User: The target is a tetratricopeptide repeat protein from Thiopseudomonas alkaliphila, possibly a single domain of it: MTQNNTTMVERFLAMIEKDQDNAMVRLSLGNAYLAEKLYPEAITHLKTAIEHDQSYSAAWLNLAKAYELAGDYAKAIDTYQKTAEIAEEKGDLQIVRQAEVLMKKTQKKLHNVEAITTAEAKHSAD

The starting minibinder is: DSYEEVVKELREYAQSIVRVIEKTLPKNPELGQKAIRILNKFMDYVNDADPSADDDDDDRAERLIDAAYSVQDEYEDLISQ

Expert: All structures and outcomes here are computed rather than measured, so real binding may differ.

User: What does a first step of p.Val18Ile, p.Arg19Glu and p.Leu25Phe do to the binder?

Expert: Computed binding goes down sharply, so the starting design remains the current lead. Binder Ile18 keeps valine's contacts with target Met8, Arg11 and Phe12. Glu19 removes a like-charge pairing with target Arg11 but hardly reaches it, while Phe25 extends from target Gln20 to Met15, Asn22 and Val25. Binder Ile21 loses target Phe12. These contacts do not clearly explain so large a drop.

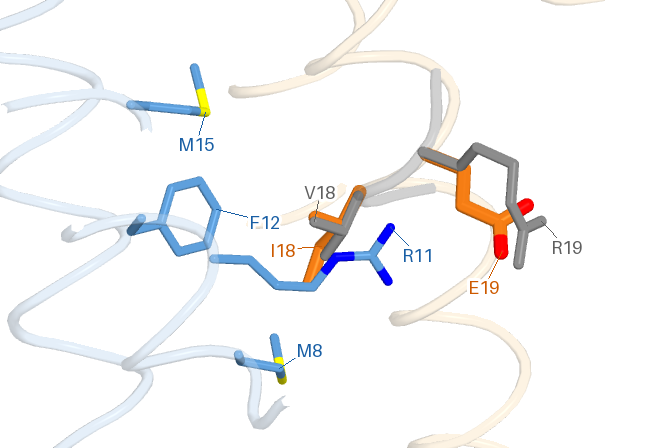
Binder p.Val18Ile and p.Arg19Glu, with old side chains gray, new ones orange, and target Met8, Arg11, Phe12 and Met15 blue. These views use one predicted model apiece and draw its polar contacts as dashes; the description keeps to bonds found in a majority of the models.

User: How about p.Leu25Ser with p.Asn40Gln?

Expert: Predicted binding is much weaker, and the binder cannot be placed reliably. In the current lead, Leu25 touches target Gln20, while Asn40, on helix 2, rests against target Leu27 and Ser28 and hydrogen-bonds to Ser28 and Asn31. Glutamine's extra methylene may push the amide past these partners.

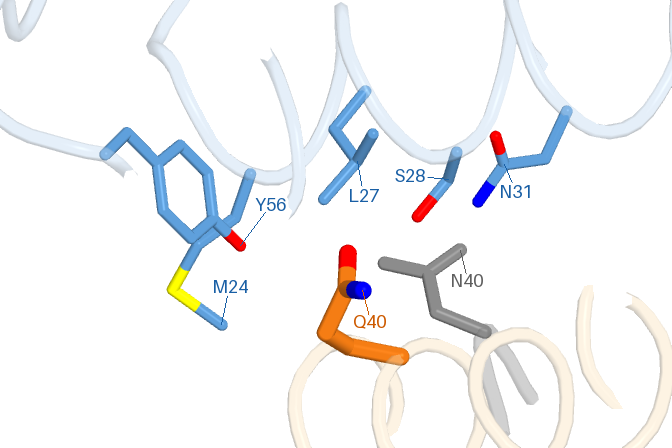
Binder p.Asn40Gln beside target Leu27, Ser28 and Asn31.

User: And p.Arg11Met, p.Arg37Gln and p.Asn40Pro?

Expert: They are predicted to be strongly deleterious, leaving no dependable binding arrangement. The binder's original Arg11 has no consistent partner, whereas its Arg37 lies against target Met24. Proline removes the hydrogen-bonding amide of binder Asn40 and may distort helix 2, making it a likely contributor.

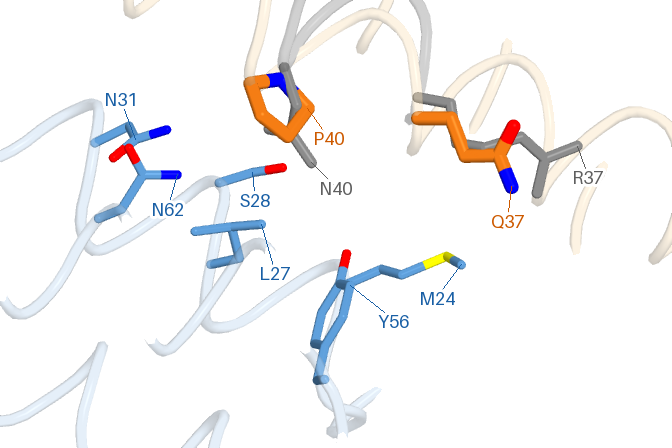
Binder p.Asn40Pro and p.Arg37Gln near target Met24, Leu27, Ser28 and Asn31.

User: What happens with p.Arg11Asn and p.Ala14Tyr?

Expert: The modelled interaction gets far weaker. On binder helix 1, Asn11 newly reaches target Asn4, and Tyr14 leans on target Met8, which alanine only grazes. Binder Gln15 also gains that methionine, but Met43 loses it, and Ile21 leaves target Phe12. The bulky ring may disturb the existing hydrophobic fit.

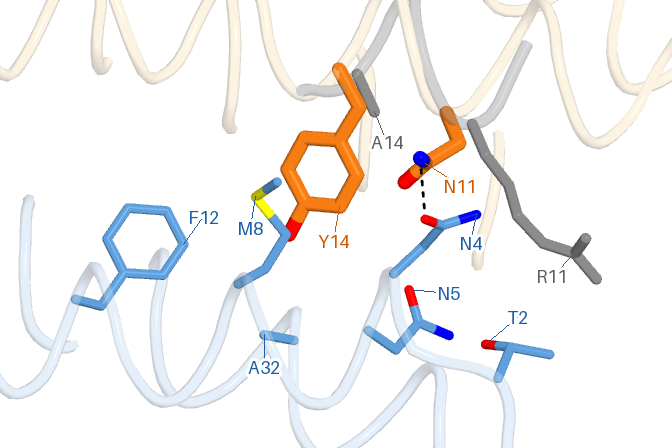
Binder p.Ala14Tyr and p.Arg11Asn with target Asn4, Met8 and Phe12.

User: What about p.Leu25Ile with p.Asn40Gln?

Expert: This pair is predicted to diminish binding greatly. No credible complex emerges, even though isoleucine keeps the binder position beside target Gln20 hydrophobic. That strengthens the suspicion that glutamine fits poorly at target Ser28 and Asn31, although neither substitution is isolated.

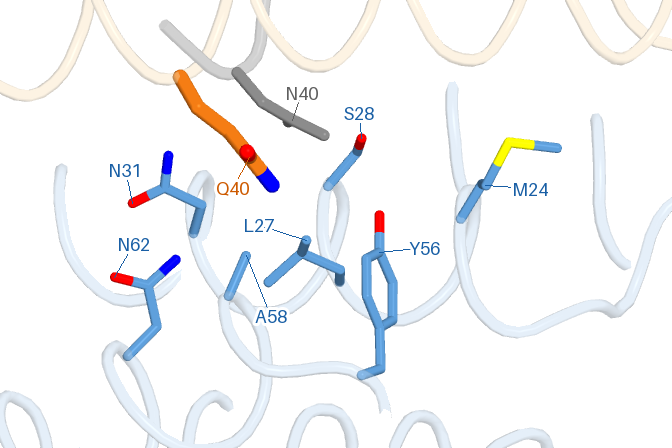
Binder p.Asn40Gln among target Met24, Leu27, Ser28 and Asn31.

User: How do p.Leu25Asp and p.Arg37Gly fare?

Expert: They are predicted to be roughly neutral and are not carried forward. Binder Asp25 gives up target Gln20, and Gly37 only skims target Met24. The binder's Ile21, Gln33 and Asn47 also shed contacts. In possible compensation, its Arg11 gains target Ala35, its Ala14 gains target Met8, and its Asn40 hydrogen-bonds to the backbone of target Ser28. Neither replaced side chain appears indispensable.

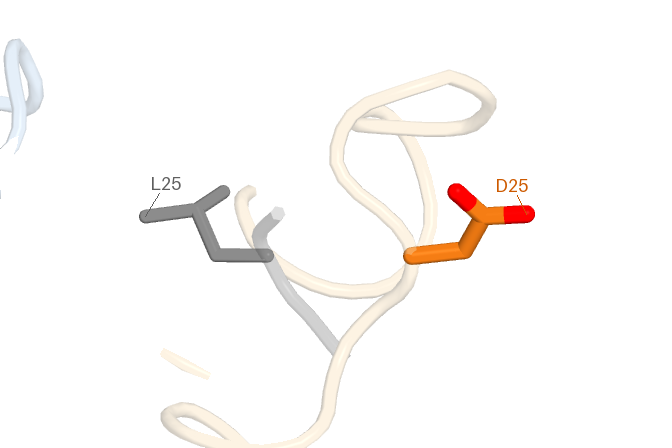
Binder p.Leu25Asp, with the old binder overlaid on the new pose and no target residue close enough to draw.

User: Suppose the step is p.Ile36Ser, p.Asn40Tyr and p.Asp44Leu?

Expert: Computed binding goes down steeply, and the binder's placement becomes uncertain. Serine shrinks the hydrophobic group facing target Met24, tyrosine puts a large ring beside target Ser28, and leucine cannot make aspartate's hydrogen bond to target Asn62. Any of these could contribute.

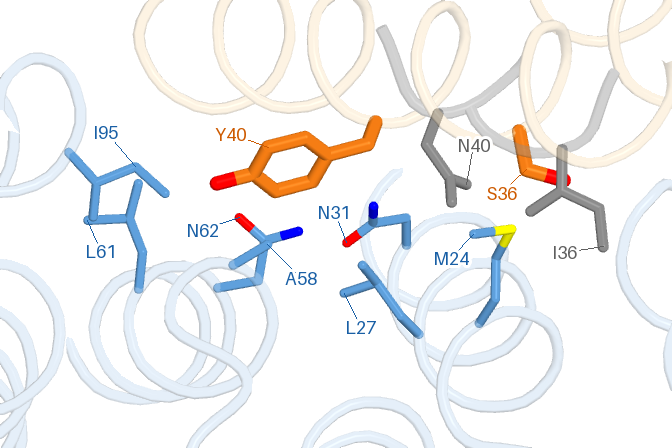
Binder p.Asn40Tyr and p.Ile36Ser near target Met24, Leu27, Asn31 and Asn62.

User: What comes of p.Asp50Tyr and p.Asp56Gly?

Expert: They are predicted to boost binding, and this design becomes the current lead. Neither position steadily touches the target before or after. Binder Gln15 trades a hydrogen bond to target Arg11 for contact with target Met8, Arg19 settles against target Arg11, and Ile21 leaves target Phe12 and Met15. The gain has no clear explanation here, though glycine in the binder's loop might let the helices adjust.

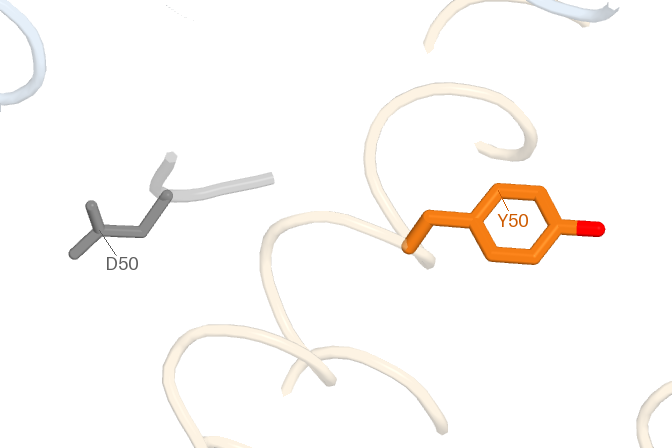
Binder p.Asp50Tyr, with the old binder superimposed on the new pose and no target residue within drawing range.

User: From there, what do p.Arg19Gln, p.Arg37Met and p.Leu39Lys do?

Expert: Predicted binding is far weaker, with no trustworthy placement. The replaced side chains touch target Arg11, Met24 and Phe12, respectively. Burying a charged lysine where leucine meets an aromatic ring is plausibly costly, but its share cannot be separated.

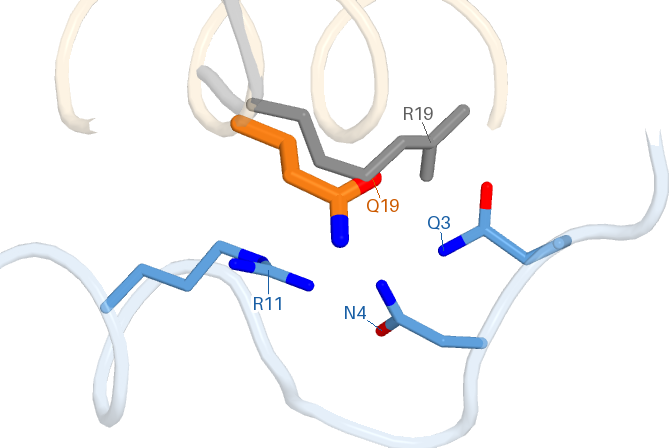
Binder p.Arg19Gln, overlaid on the earlier design's pose, near target Gln3, Asn4 and Arg11.

User: And p.Ile36Met with p.Asn47Glu?

Expert: The modelled interaction gets much weaker. Binder Met36 keeps target Met24 and adds Val25. Glu47 retains target Ala35 but loses Leu34 and the hydrogen bond to the Asn31 backbone, perhaps because a carboxylate cannot donate one as an amide does. Binder Met43 also loses target Met8 and Asn31.

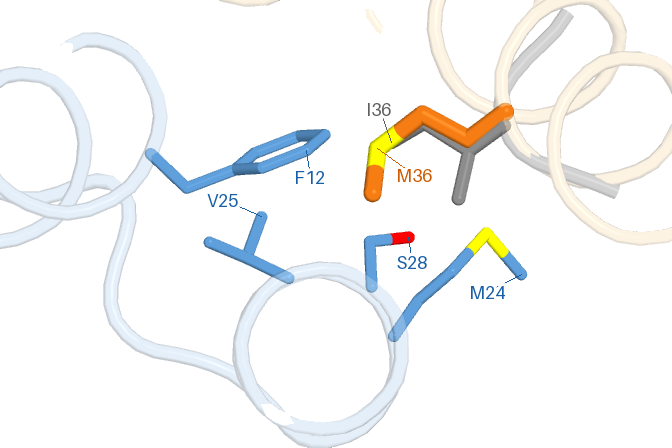
Binder p.Ile36Met with target Phe12, Met24, Val25 and Ser28.

User: What is the effect of p.Leu25His and p.Arg37Thr?

Expert: Computed binding goes down. Binder His25 and Thr37 only brush target Gln20 and Met24, where leucine and arginine make fuller contact. Target Met15 switches from binder Glu22 to Ile21. Since aspartate and glycine at these positions are tolerated in the starting design, reduced contact alone is an incomplete explanation.

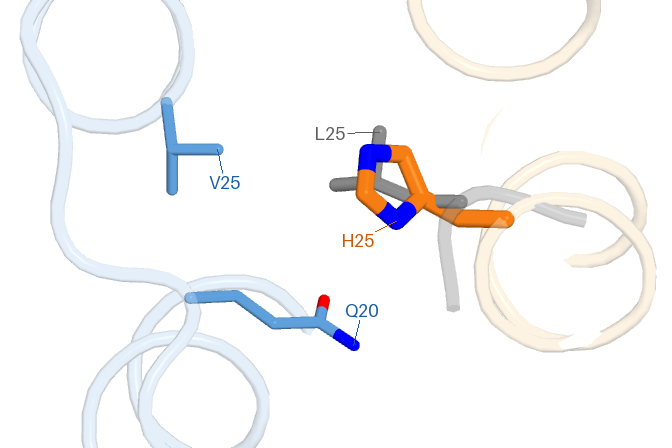
Binder p.Leu25His beside target Gln20 and Val25.

User: What if p.Leu25His comes with p.Arg11His instead?

Expert: That is predicted to be highly deleterious. In the current lead, binder Arg11 touches target Ala35 and hydrogen-bonds to its backbone, while Leu25 meets target Gln20. Neither histidine holds a steady contact. The binder shifts, possibly through losing both supports, and its Asn40 stops bonding to target Asn31.

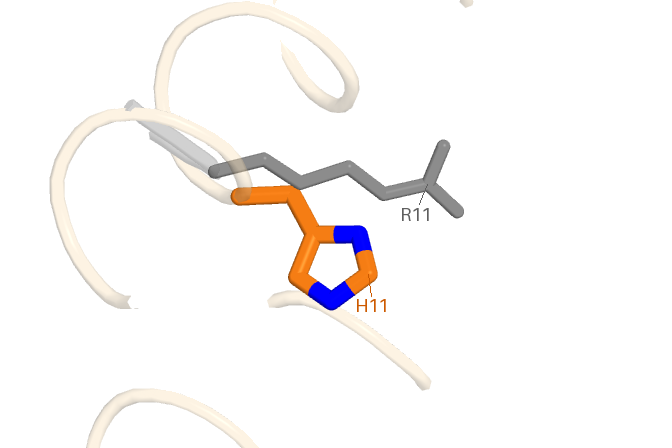
Binder p.Arg11His, with the old binder aligned to the new pose and no target residue near enough to show.

User: How about p.Ala14Tyr and p.Asn40Met?

Expert: They are predicted to diminish binding severely, and no reliable complex results. Tyrosine again adds bulk beside target Met8, while methionine lacks the amide that bonds to target Ser28 and Asn31. Either could be responsible.

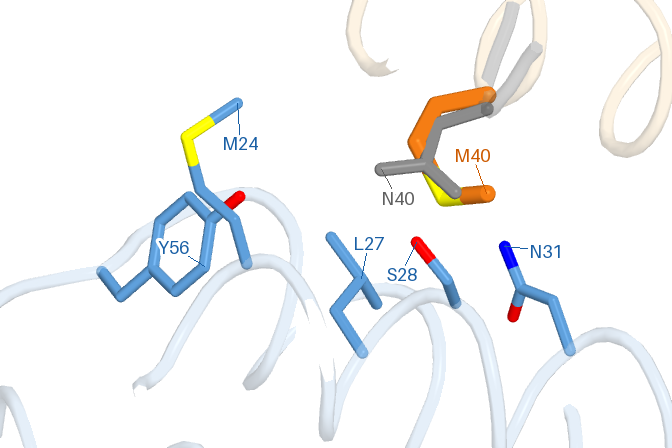
Binder p.Asn40Met facing target Leu27, Ser28 and Asn31.

User: What follows from p.Gln15Glu and p.Tyr50Asp?

Expert: Predicted binding is stronger, so the current lead now has Glu15, Gly56 and the original Asp50. Like glutamine, Glu15 touches target Met8, and binder position 50 still lacks a steady partner. Binder Met43 gains target Ala32, although Arg60 approaches the similarly charged target Lys105. Extra negative charge may suit the target's nearby basic residues, but no new salt bridge supports that inference.

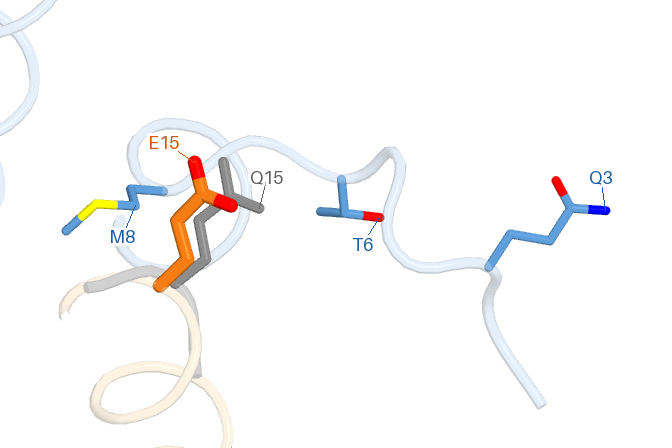
Binder p.Gln15Glu near target Gln3, Thr6 and Met8.

User: What about p.Arg19Tyr, p.Asn47Tyr and p.Pro51Met?

Expert: Computed binding goes down a long way. Binder Tyr19 stays against target Arg11 without the charge repulsion, Tyr47 spreads from target Ala35 onto Leu34 and Leu69, and Met51 also reaches target Leu69. However, binder positions 40 and 47 both lose hydrogen bonds to target Asn31, and Met43 leaves target Ala32. The added bulk seems a poor trade for the earlier fit.

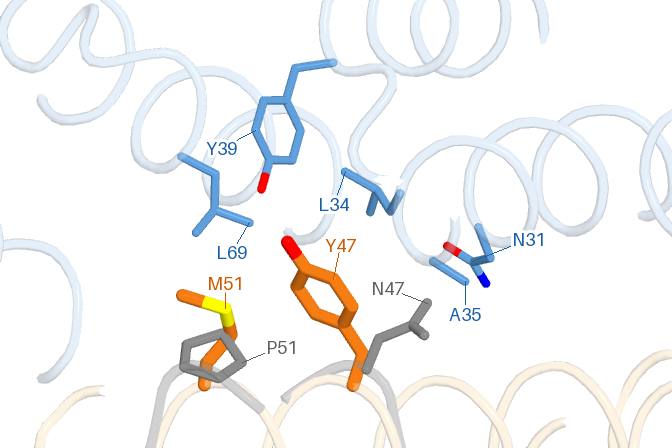
Binder p.Asn47Tyr and p.Pro51Met with target Asn31, Leu34, Ala35 and Leu69.

User: And p.Met43Tyr with p.Asn47Lys?

Expert: This step makes the modelled interaction far weaker and leaves the binding geometry unresolved. Flexible binder Met43 fits among target Met8, Asn31 and Ala32, where a rigid ring may not. Lysine may also be too long to reproduce binder Asn47's hydrogen bond to the backbone of target Asn31.

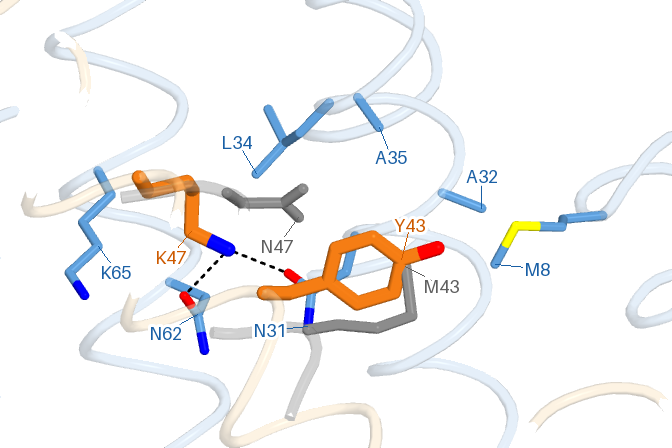
Binder p.Met43Tyr and p.Asn47Lys near target Met8, Asn31, Ala32 and Ala35.

User: What do p.Gln33Trp, p.Pro51Thr and p.Arg63Glu do?

Expert: They are predicted to be beneficial, and all join the current lead. Where binder Gln33 touches only target Met24, Trp33 also covers Gln20, Asn22 and Val25. Thr51 grazes target Leu69, and position 63, on binder helix 3, stays out of steady contact. Binder Asp54 gains a salt bridge to target Lys37, and Arg60 no longer sits near target Lys105. Meanwhile, binder Leu25 loses target Gln20, and Asn40 loses its hydrogen bond to target Asn31. The broad indole ring plausibly helps, but cannot take sole credit.

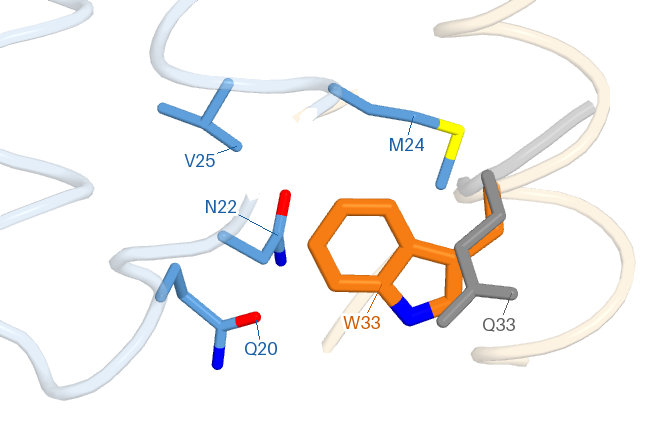
Binder p.Gln33Trp beside target Gln20, Asn22, Met24 and Val25.

User: Which design is best overall?

Expert: The current lead is, with a confidently modelled interface and much stronger predicted binding than the start. It carries p.Gln15Glu, p.Gln33Trp, p.Pro51Thr, p.Asp56Gly and p.Arg63Glu: DSYEEVVKELREYAESIVRVIEKTLPKNPELGWKAIRILNKFMDYVNDADTSADDGDDDRAEELIDAAYSVQDEYEDLISQ

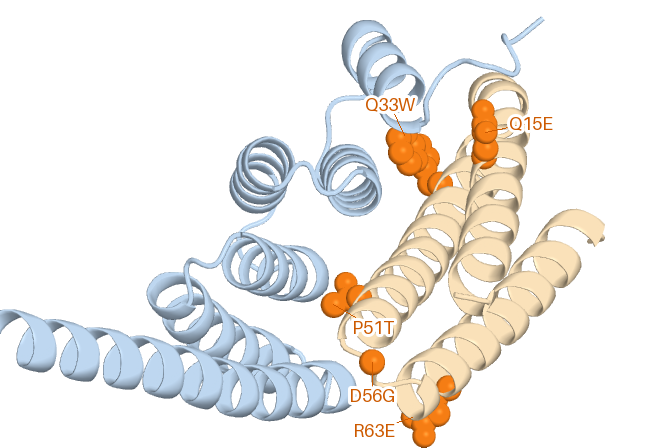
The whole final complex, with the target pale blue, the binder pale orange and side chains that differ from the start as orange spheres.

User: What does this target want from a binder?

Expert: The predictions favor hydrophobic side chains at binder Val18, Leu39 and Met43, around target Met8 and Phe12, and at binder Ile36 and Trp33, around target Met24. They favor short amides at binder Asn40, bonding to target Ser28 and the Met24 backbone, and at binder Asn47, bonding to the backbone of target Asn31. Acidic binder residues complete the interface: Glu22 pairs with target Arg11, Asp44 with target Asn62, Asp48 with target Lys65, and Asp50 and Asp54 with target Lys37.

They disfavor replacing binder Asn40 or Asn47, putting tyrosine at positions 14 or 43, or placing lysine at 39, though each warning comes from combined substitutions. Added contact alone does not ensure stronger predicted binding, and the favored designs keep both asparagines and the hydrophobic center in place.